Molecular recognition of UCP020217 by a helical minibinder

The starting design is a 74-residue minibinder directed at UCP020217 from Desulfonema limicola.

Target sequence: MYREKKGNILGRHRNLAWKLAEEAAGLLKKLFCAQKVVVFGSLTSETNFTEWSDIDLAAWGLPLCDYYKAVAAVTGLSPDFEINLVVPGMCSESLLKKIMTQGIAI

Starting binder: MLSVEEVLARYLSPRQRANFEAFLDYLKRERGIDDAEAEEILREGIEYYLPYLDRHGEPRIERLAEKARAARRR

Structure prediction before any mutation:
């Protein structure tokens, strides 16, 4: 019988978050013209993603007038995770550096 | 029907609100969009956001409150 441990619960939660990140990236590319979507933050770490962690996404190529609409659309994909969507132009230099060095393109 | 002000005050997390403000600054500072046009882009985005918020509004608000309580749990 499979026993649930805190690590196993968080691992399943993280896998669900990755699936949602991929779904959100597909939506951003298909409906909002995103050319590149990068996952960053704790989701890129096997050990730092908790049950309360956001899904952090950066997107390139969104039309300026569509950023807020894109946020709304990805927010609507699931009630279980908060999606934090940024574009490079709104990011501080330190945040953009973290995204570019630690992020995973999807 | 929810207003733009109500959405900004009640239905965005602190992080989402900060992002909305940072993008507004980006529009004005980097793209030369005047204040009135930038505010209209924000308003249109908020209006688009409302149907998704209504679908998930109560669960999202409750989840945000639970997240805040967990952070303060002692």
């Amino acid at each position: 019988m499979y026993r649930e441990k805190k690590g196993n619960i968080l691992g399943r939660h993280r896998n669900l978050a990755w699936k949602l990140a991929e779904e959100a990236a597909g939506l951003l590319k298909k409906l909002f013209c995103a050319q590149k979507v990068v996952v960053f933050g704790s989701l890129t770490s096997e050990t730092n993603f908790t049950e309360w962690s956001d899904i952090d996404l950066a997107a390139w190529g969104l039309p300026l007038c569509d950023y807020y609409k894109a946020v709304a659309a990805v927010t609507g994909l699931s009630p279980d995770f908060e999606i934090n969507l940024v574009v490079p132009g709104m990011c501080s230099e330190s945040l953009l550096k973290k995204i570019m060095t630690q992020g995973i393109a999807i | 029907m929810l207003s733009v002000e109500e959405v900004l005050a009640r239905y965005l997390s602190p992080r989402q609100r900060a992002n909305f403000e940072a993008f507004l600054d980006y529009l004005k500072r980097e793209r030369g969009i005047d204040d009135a046009e930038a505010e209209e882009i924000l308003r249109e985005g908020i209006e688009y956001y409302l149907p998704y918020l209504d679908r998930h509004g109560e669960p999202r608000i409750e989840r945000l409150a639970e997240k805040a309580r967990a952070a303060r749990r002692r």

The binder sits on the target through its second and third helices. Its Phe20, Phe23 and Tyr26 cover a largely nonpolar patch that includes target Leu64, Tyr68 and Met90, while its Arg15 and Lys67 meet an acidic patch formed by target Asp54, Asp56 and Glu82. All structures and effects described here come from computation, with no experimental measurement.

1. Scoring F20W with Y26W suggests much poorer binding than the starting design, which remains the current lead. Both mutations enlarge rings on the binder's second helix, yet position 20 loses target Val71 and position 26 loses target Met90. The bulkier indoles may fit these surfaces less closely.

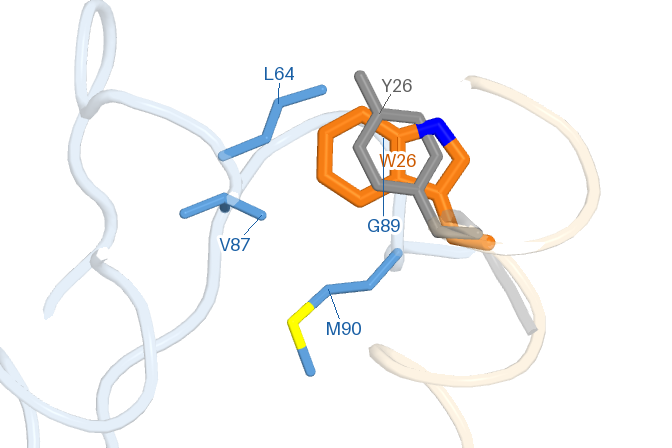
Y26W beside target Leu64, Val87, Gly89 and Met90, with the old side chain gray, the new one orange and target residues blue. Only one of the repeated predictions is pictured each time, with dashes for its possible hydrogen bonds; the text counts only contacts that most of the models share.

2. The R15Q, A70R mutant is predicted to bind about as strongly as the current lead and is not retained. Neutral binder Gln15 gives up the salt bridges to target Asp54 and Asp56, while Arg70 reaches target Trp52, which alanine did not steadily touch. Loss and gain may cancel, or both may be minor.

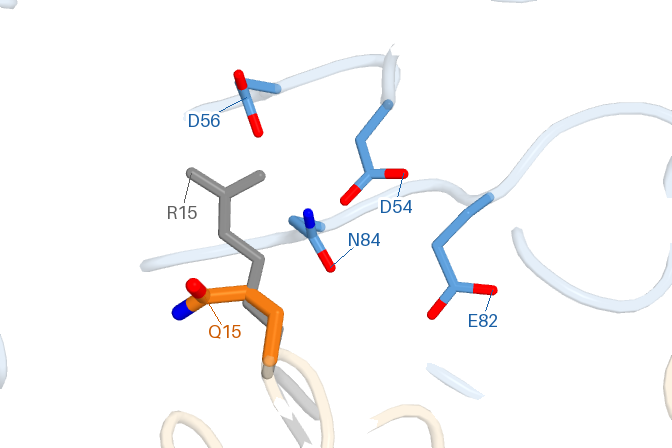
R15Q with target Asp54, Asp56, Glu82 and Asn84.

3. Carrying L42D, the binder underperforms the current lead in predicted binding. On the third helix, packing against target Tyr68 becomes a hydrogen bond, and Tyr68 loses its bonds to the binder backbone at positions 20 and 24. A carboxylate, costly to bury, is probably a poor substitute for leucine here.

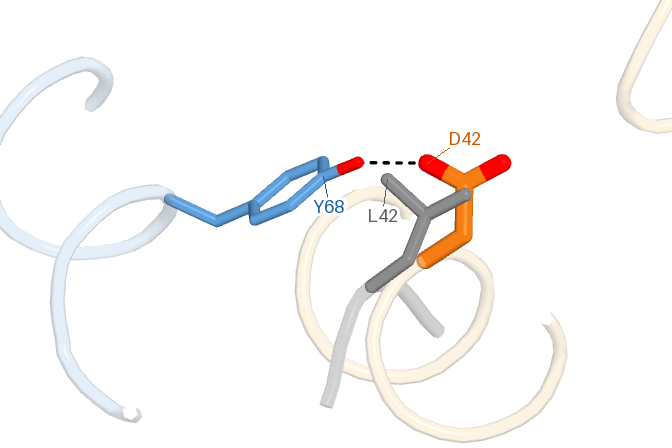
L42D next to target Tyr68.

4. For Y49L, the computed effect on binding is positive, and this mutant becomes the current lead. Binder Leu49 keeps tyrosine's contacts with target Ala72 and Thr75 but not Val71, and binder Asn19 loses its hydrogen bond to target Asn84. These losses do not explain the gain; a compact aliphatic group may simply sit better against this target helix.

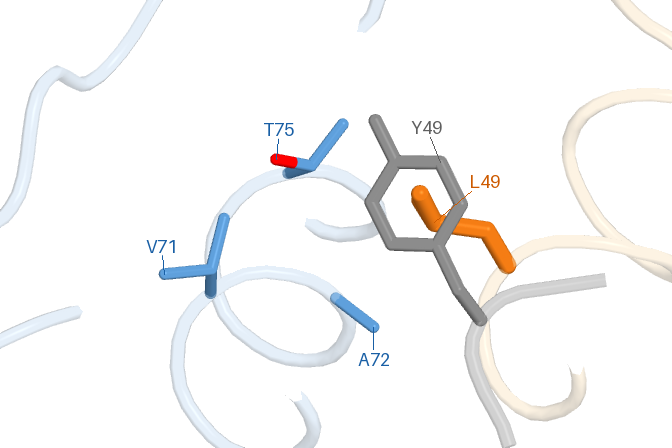
Y49L facing target Val71, Ala72 and Thr75.

5. Scoring H56E suggests poorer binding than the current lead. Neither side chain at this third-helix position steadily touches the target. Elsewhere, binder Asn19 regains its bond to target Asn84, and binder Ala70 loses a contact it makes in the current lead with target Trp52. The contacts offer no clear explanation.

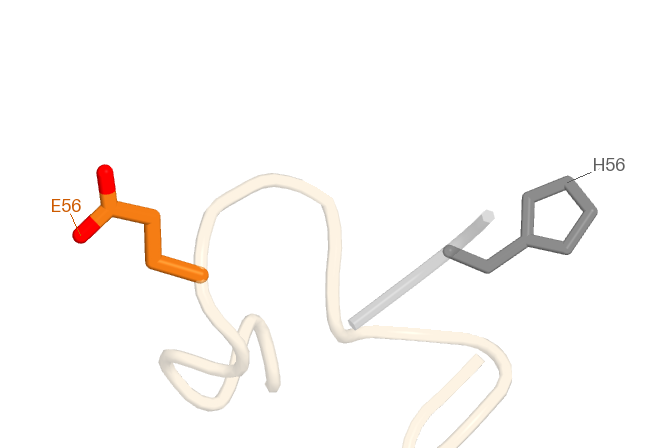
H56E, with the old binder laid onto the new pose and no target residue near enough to draw.

6. The Y26W mutant is expected to bind less strongly than the current lead. Binder Trp26 adds a hydrogen bond to the backbone of target Gly89 but again leaves target Met90. Tested alone, the larger ring appears to suit this site less well than tyrosine, despite the extra bond.

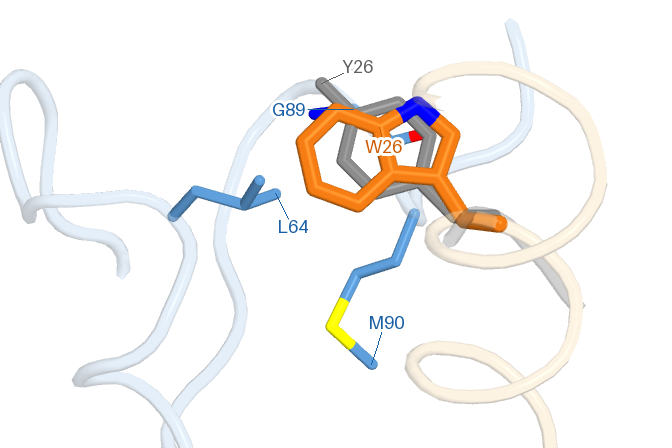
Y26W against target Leu64, Gly89 and Met90.

7. With N19H and L27A, the binder falls below the current lead in modelled binding. Binder His19 extends asparagine's packing on target Met90 to Asn84 and Val86, while Ala27 still touches target Leu64. Alanine buries less nonpolar surface than leucine, a plausible cost, but the two mutations cannot be separated.

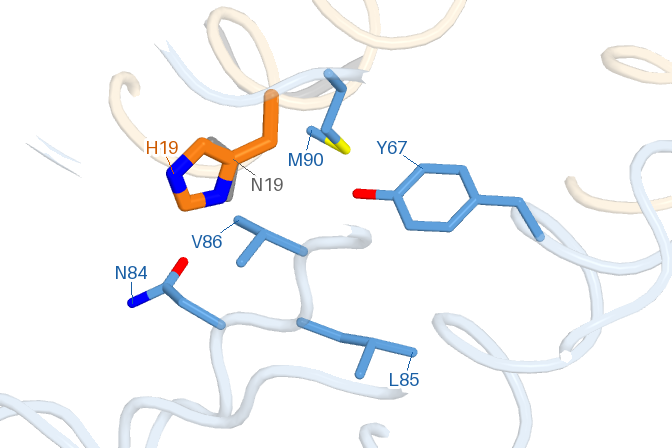
N19H among target Tyr67, Asn84, Leu85, Val86 and Met90.

8. For S13A with K67S, the computed effect on binding is strongly negative. Binder Ala13, in a loop, has no hydroxyl to bond with target Glu82. Binder Ser67 loses lysine's salt bridges to target Asp54 and Glu82 and its hold on Trp52. The pose shifts, suggesting that these polar contacts together help position the binder.

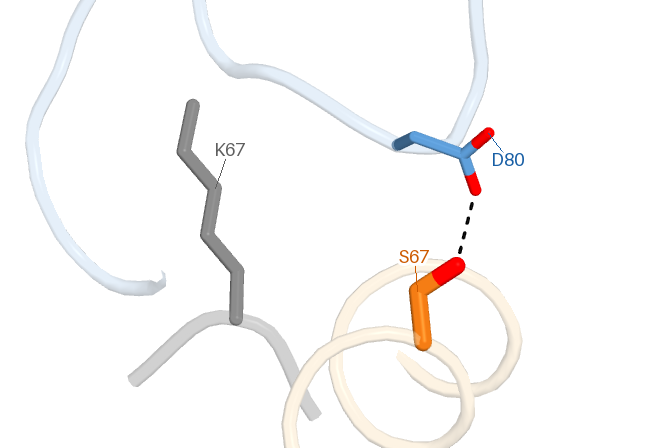
K67S near target Asp80, with the old binder laid onto the new pose.

9. Scoring F20W with L24E suggests poorer binding than the current lead. Binder Trp20 this time keeps phenylalanine's contacts with target Tyr68 and Val71. Binder Glu24, however, only grazes Tyr68 and loses the backbone hydrogen bond. Charge beside this ring may again be unwelcome, though the tryptophan could also contribute.

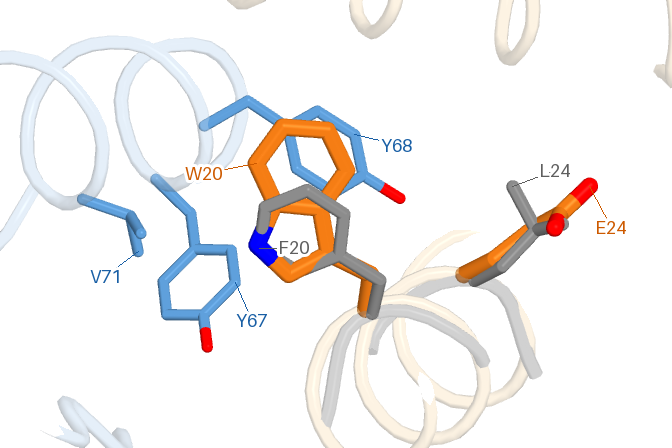
F20W and L24E with target Tyr67, Tyr68 and Val71.

10. The R15H, Y26A mutant is predicted to bind far less strongly than the current lead. Binder His15 trades both salt bridges for a hydrogen bond to target Asn84, and Ala26 leaves target Leu64 and Gly89, keeping only Met90. Charge pairing and nonpolar cover diminish together, so either could be responsible.

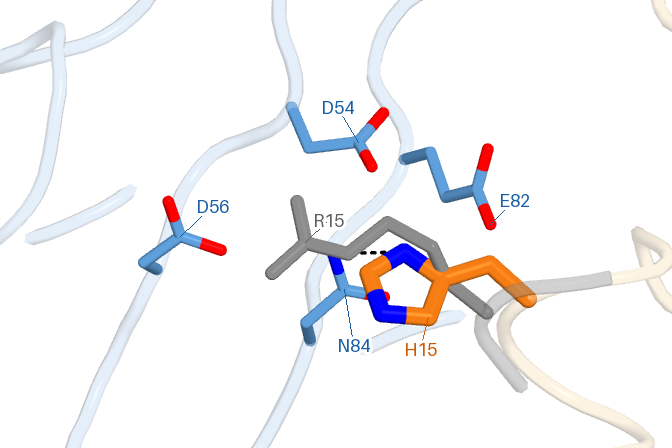
R15H with target Asp54, Asp56, Glu82 and Asn84.

11. Bearing R15M and G45A, the binder falls far short of the current lead in predicted binding. Binder Met15 packs on target Asn84 but cannot form salt bridges. On the third helix, Ala45 presses on target Tyr68, which glycine only brushed, and Tyr68 loses its bond to the binder's Phe20 backbone. Even a methyl group may crowd this spot, although its effect is not isolated.

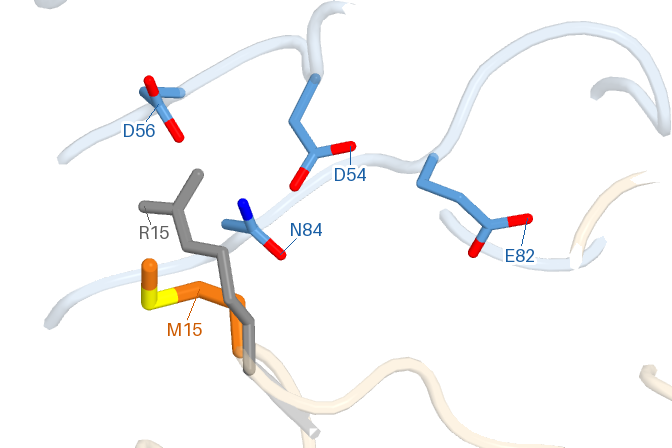
R15M with target Asp54, Asp56, Glu82 and Asn84.

12. For Q16E with R31F, the computed effect on binding is negative. Binder Phe31 packs on target Leu64, as arginine did. Binder Glu16 keeps glutamine's packing on target Glu82 but brings two carboxylates close together, making repulsion a likely contributor.

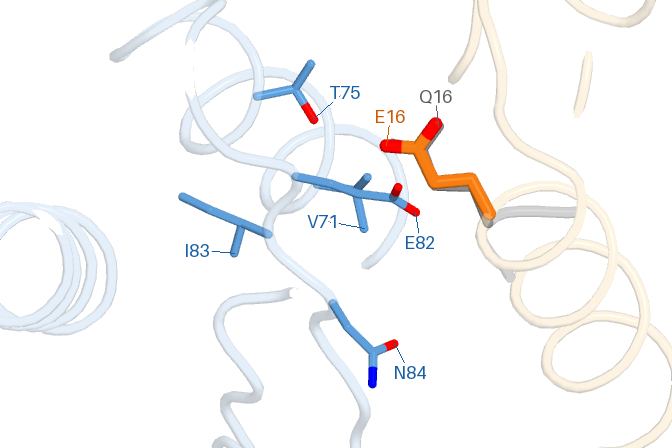
Q16E near target Val71, Thr75, Glu82, Ile83 and Asn84.

13. Scoring F23R with Y48K suggests much poorer binding, and no reliable pose emerges. In the current lead, binder Phe23 nests among target Leu64, Tyr67, Tyr68, Val87 and Met90, and binder Tyr48 rests on target Lys69. The mutations would put a charge in a nonpolar pocket and one lysine beside another, both plausibly disruptive.

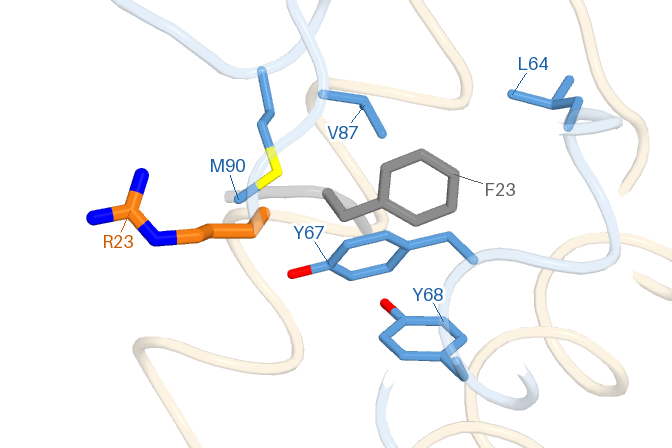
F23R laid onto the earlier pose, among target Leu64, Tyr67, Tyr68, Val87 and Met90.

14. The R31K, Y48I mutant is expected to bind far less strongly than the current lead. The shorter binder Lys31 scarcely reaches target Leu64, where arginine packed, while Ile48 still meets target Lys69. Less surface may be covered at both sites, but such modest changes do not account for so large a drop.

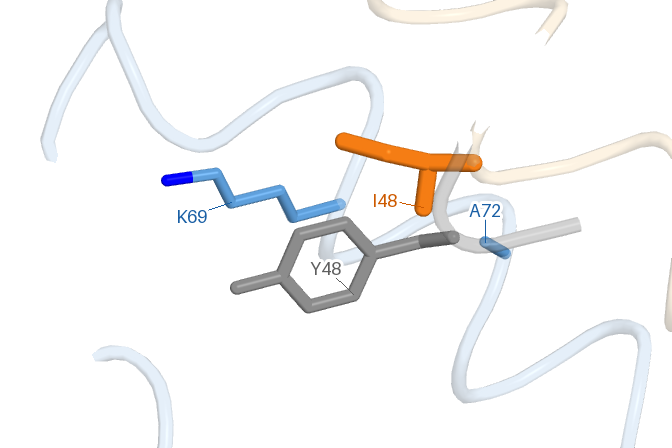
Y48I beside target Lys69 and Ala72.

15. With F23L and L49I, the binder trails the current lead badly in modelled binding, and its placement is uncertain. Both mutations preserve nonpolar character, so shape is the likelier problem. Binder Leu23 may underfill the pocket around target Tyr67 and Val87, and β-branched Ile49 may sit awkwardly on target Ala72 and Thr75.

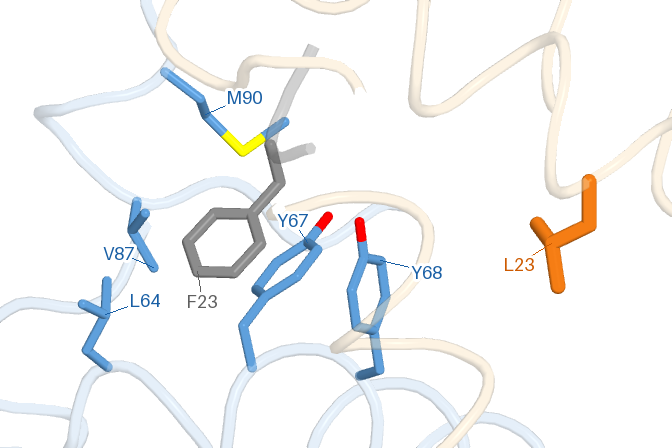
F23L laid onto the earlier pose, among target Leu64, Tyr67, Tyr68, Val87 and Met90.

16. For G45I, the computed effect on binding is strongly negative. Binder Ile45 packs on target Tyr68, but, as with alanine here, the binder's Phe20 backbone loses its bond to Tyr68 and Phe23 leaves target Val87. This single mutation supports the inference that glycine supplies needed clearance.

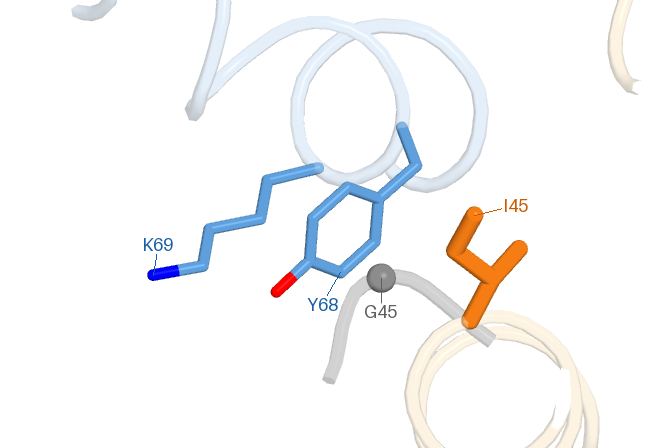
G45I against target Tyr68 and Lys69.

17. Scoring Q16H with L42I suggests much poorer binding than the current lead. Binder His16 adds hydrogen bonds to target Glu82 and the Ile83 backbone, and Ile42 packs on target Tyr68 as leucine did. The contacts leave the decline unexplained; extra hydrogen bonds need not mean a better fit.

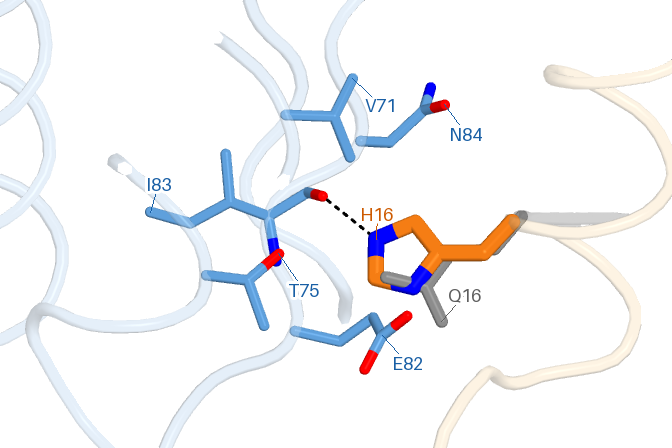
Q16H near target Val71, Thr75, Glu82, Ile83 and Asn84.

18. The P59R, A70Y mutant is predicted to bind more strongly than the current lead and replaces it. Binder Arg59 forms a salt bridge with target Asp80, where proline made no steady contact, and Tyr70 offers target Trp52 a ring in place of a methyl group. Both mutations on the third helix complement target loops, and either may supply the gain.

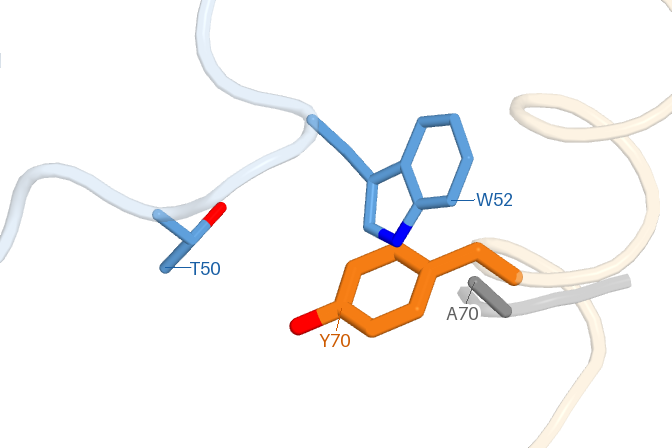
A70Y beside target Thr50 and Trp52.

19. Carrying F23Y and R63F, the binder outperforms the current lead in predicted binding, and both mutations are kept. Binder Tyr23 retains most of phenylalanine's packing and hydrogen-bonds to the backbone of target Leu64. Binder Phe63 gives up arginine's bonds to the target backbone at Glu51 and Asp80 but packs on target Trp52, Asp80, Phe81 and Glu82. A satisfied hydroxyl and broader packing may both help.

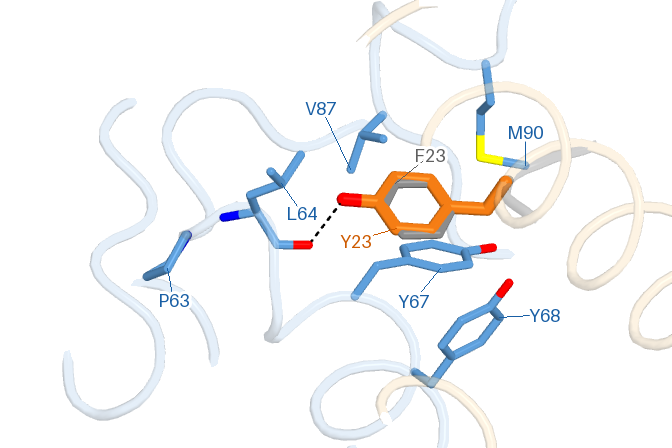
F23Y among target Pro63, Leu64, Tyr67, Tyr68, Val87 and Met90.

The best design overall combines F23Y, Y49L, P59R, R63F and A70Y. It is predicted to bind far better than the starting design, through a confidently modelled interface.

Final binder: MLSVEEVLARYLSPRQRANFEAYLDYLKRERGIDDAEAEEILREGIEYLLPYLDRHGERRIEFLAEKARYARRR

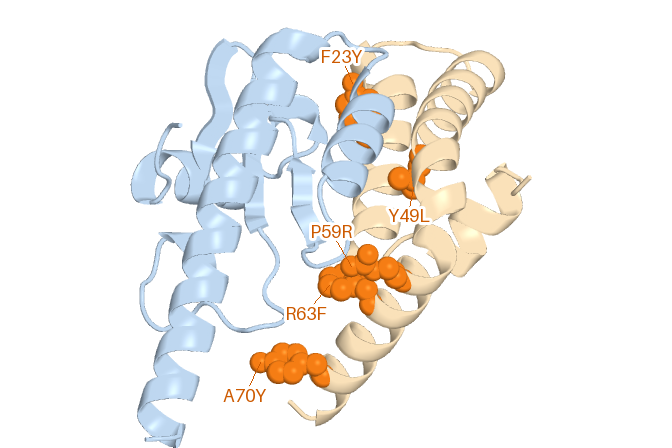
The final complex, with the target pale blue, the binder pale orange and side chains that differ from the start as orange spheres.

On the target's nonpolar patch, the predictions favor an aromatic ring at binder position 23, with Phe20 and Tyr26 alongside rather than tryptophans. They favor leucine at binder position 42 against target Tyr68, leucine at 49 against target Ala72 and Thr75, and glycine at 45 to leave room.

Around the target's acidic residues, the preferred binder keeps Ser13, Arg15, Gln16 and Lys67 and adds Arg59, while its Phe63 and Tyr70 cover target Trp52. These preferences, like that for Tyr23, rest on paired mutations and are less certain individually. The predictions discourage added bulk at binder position 45, charge in the nonpolar pocket, carboxylates beside target Tyr68 or Glu82, and giving up a close nonpolar fit merely to gain a hydrogen bond.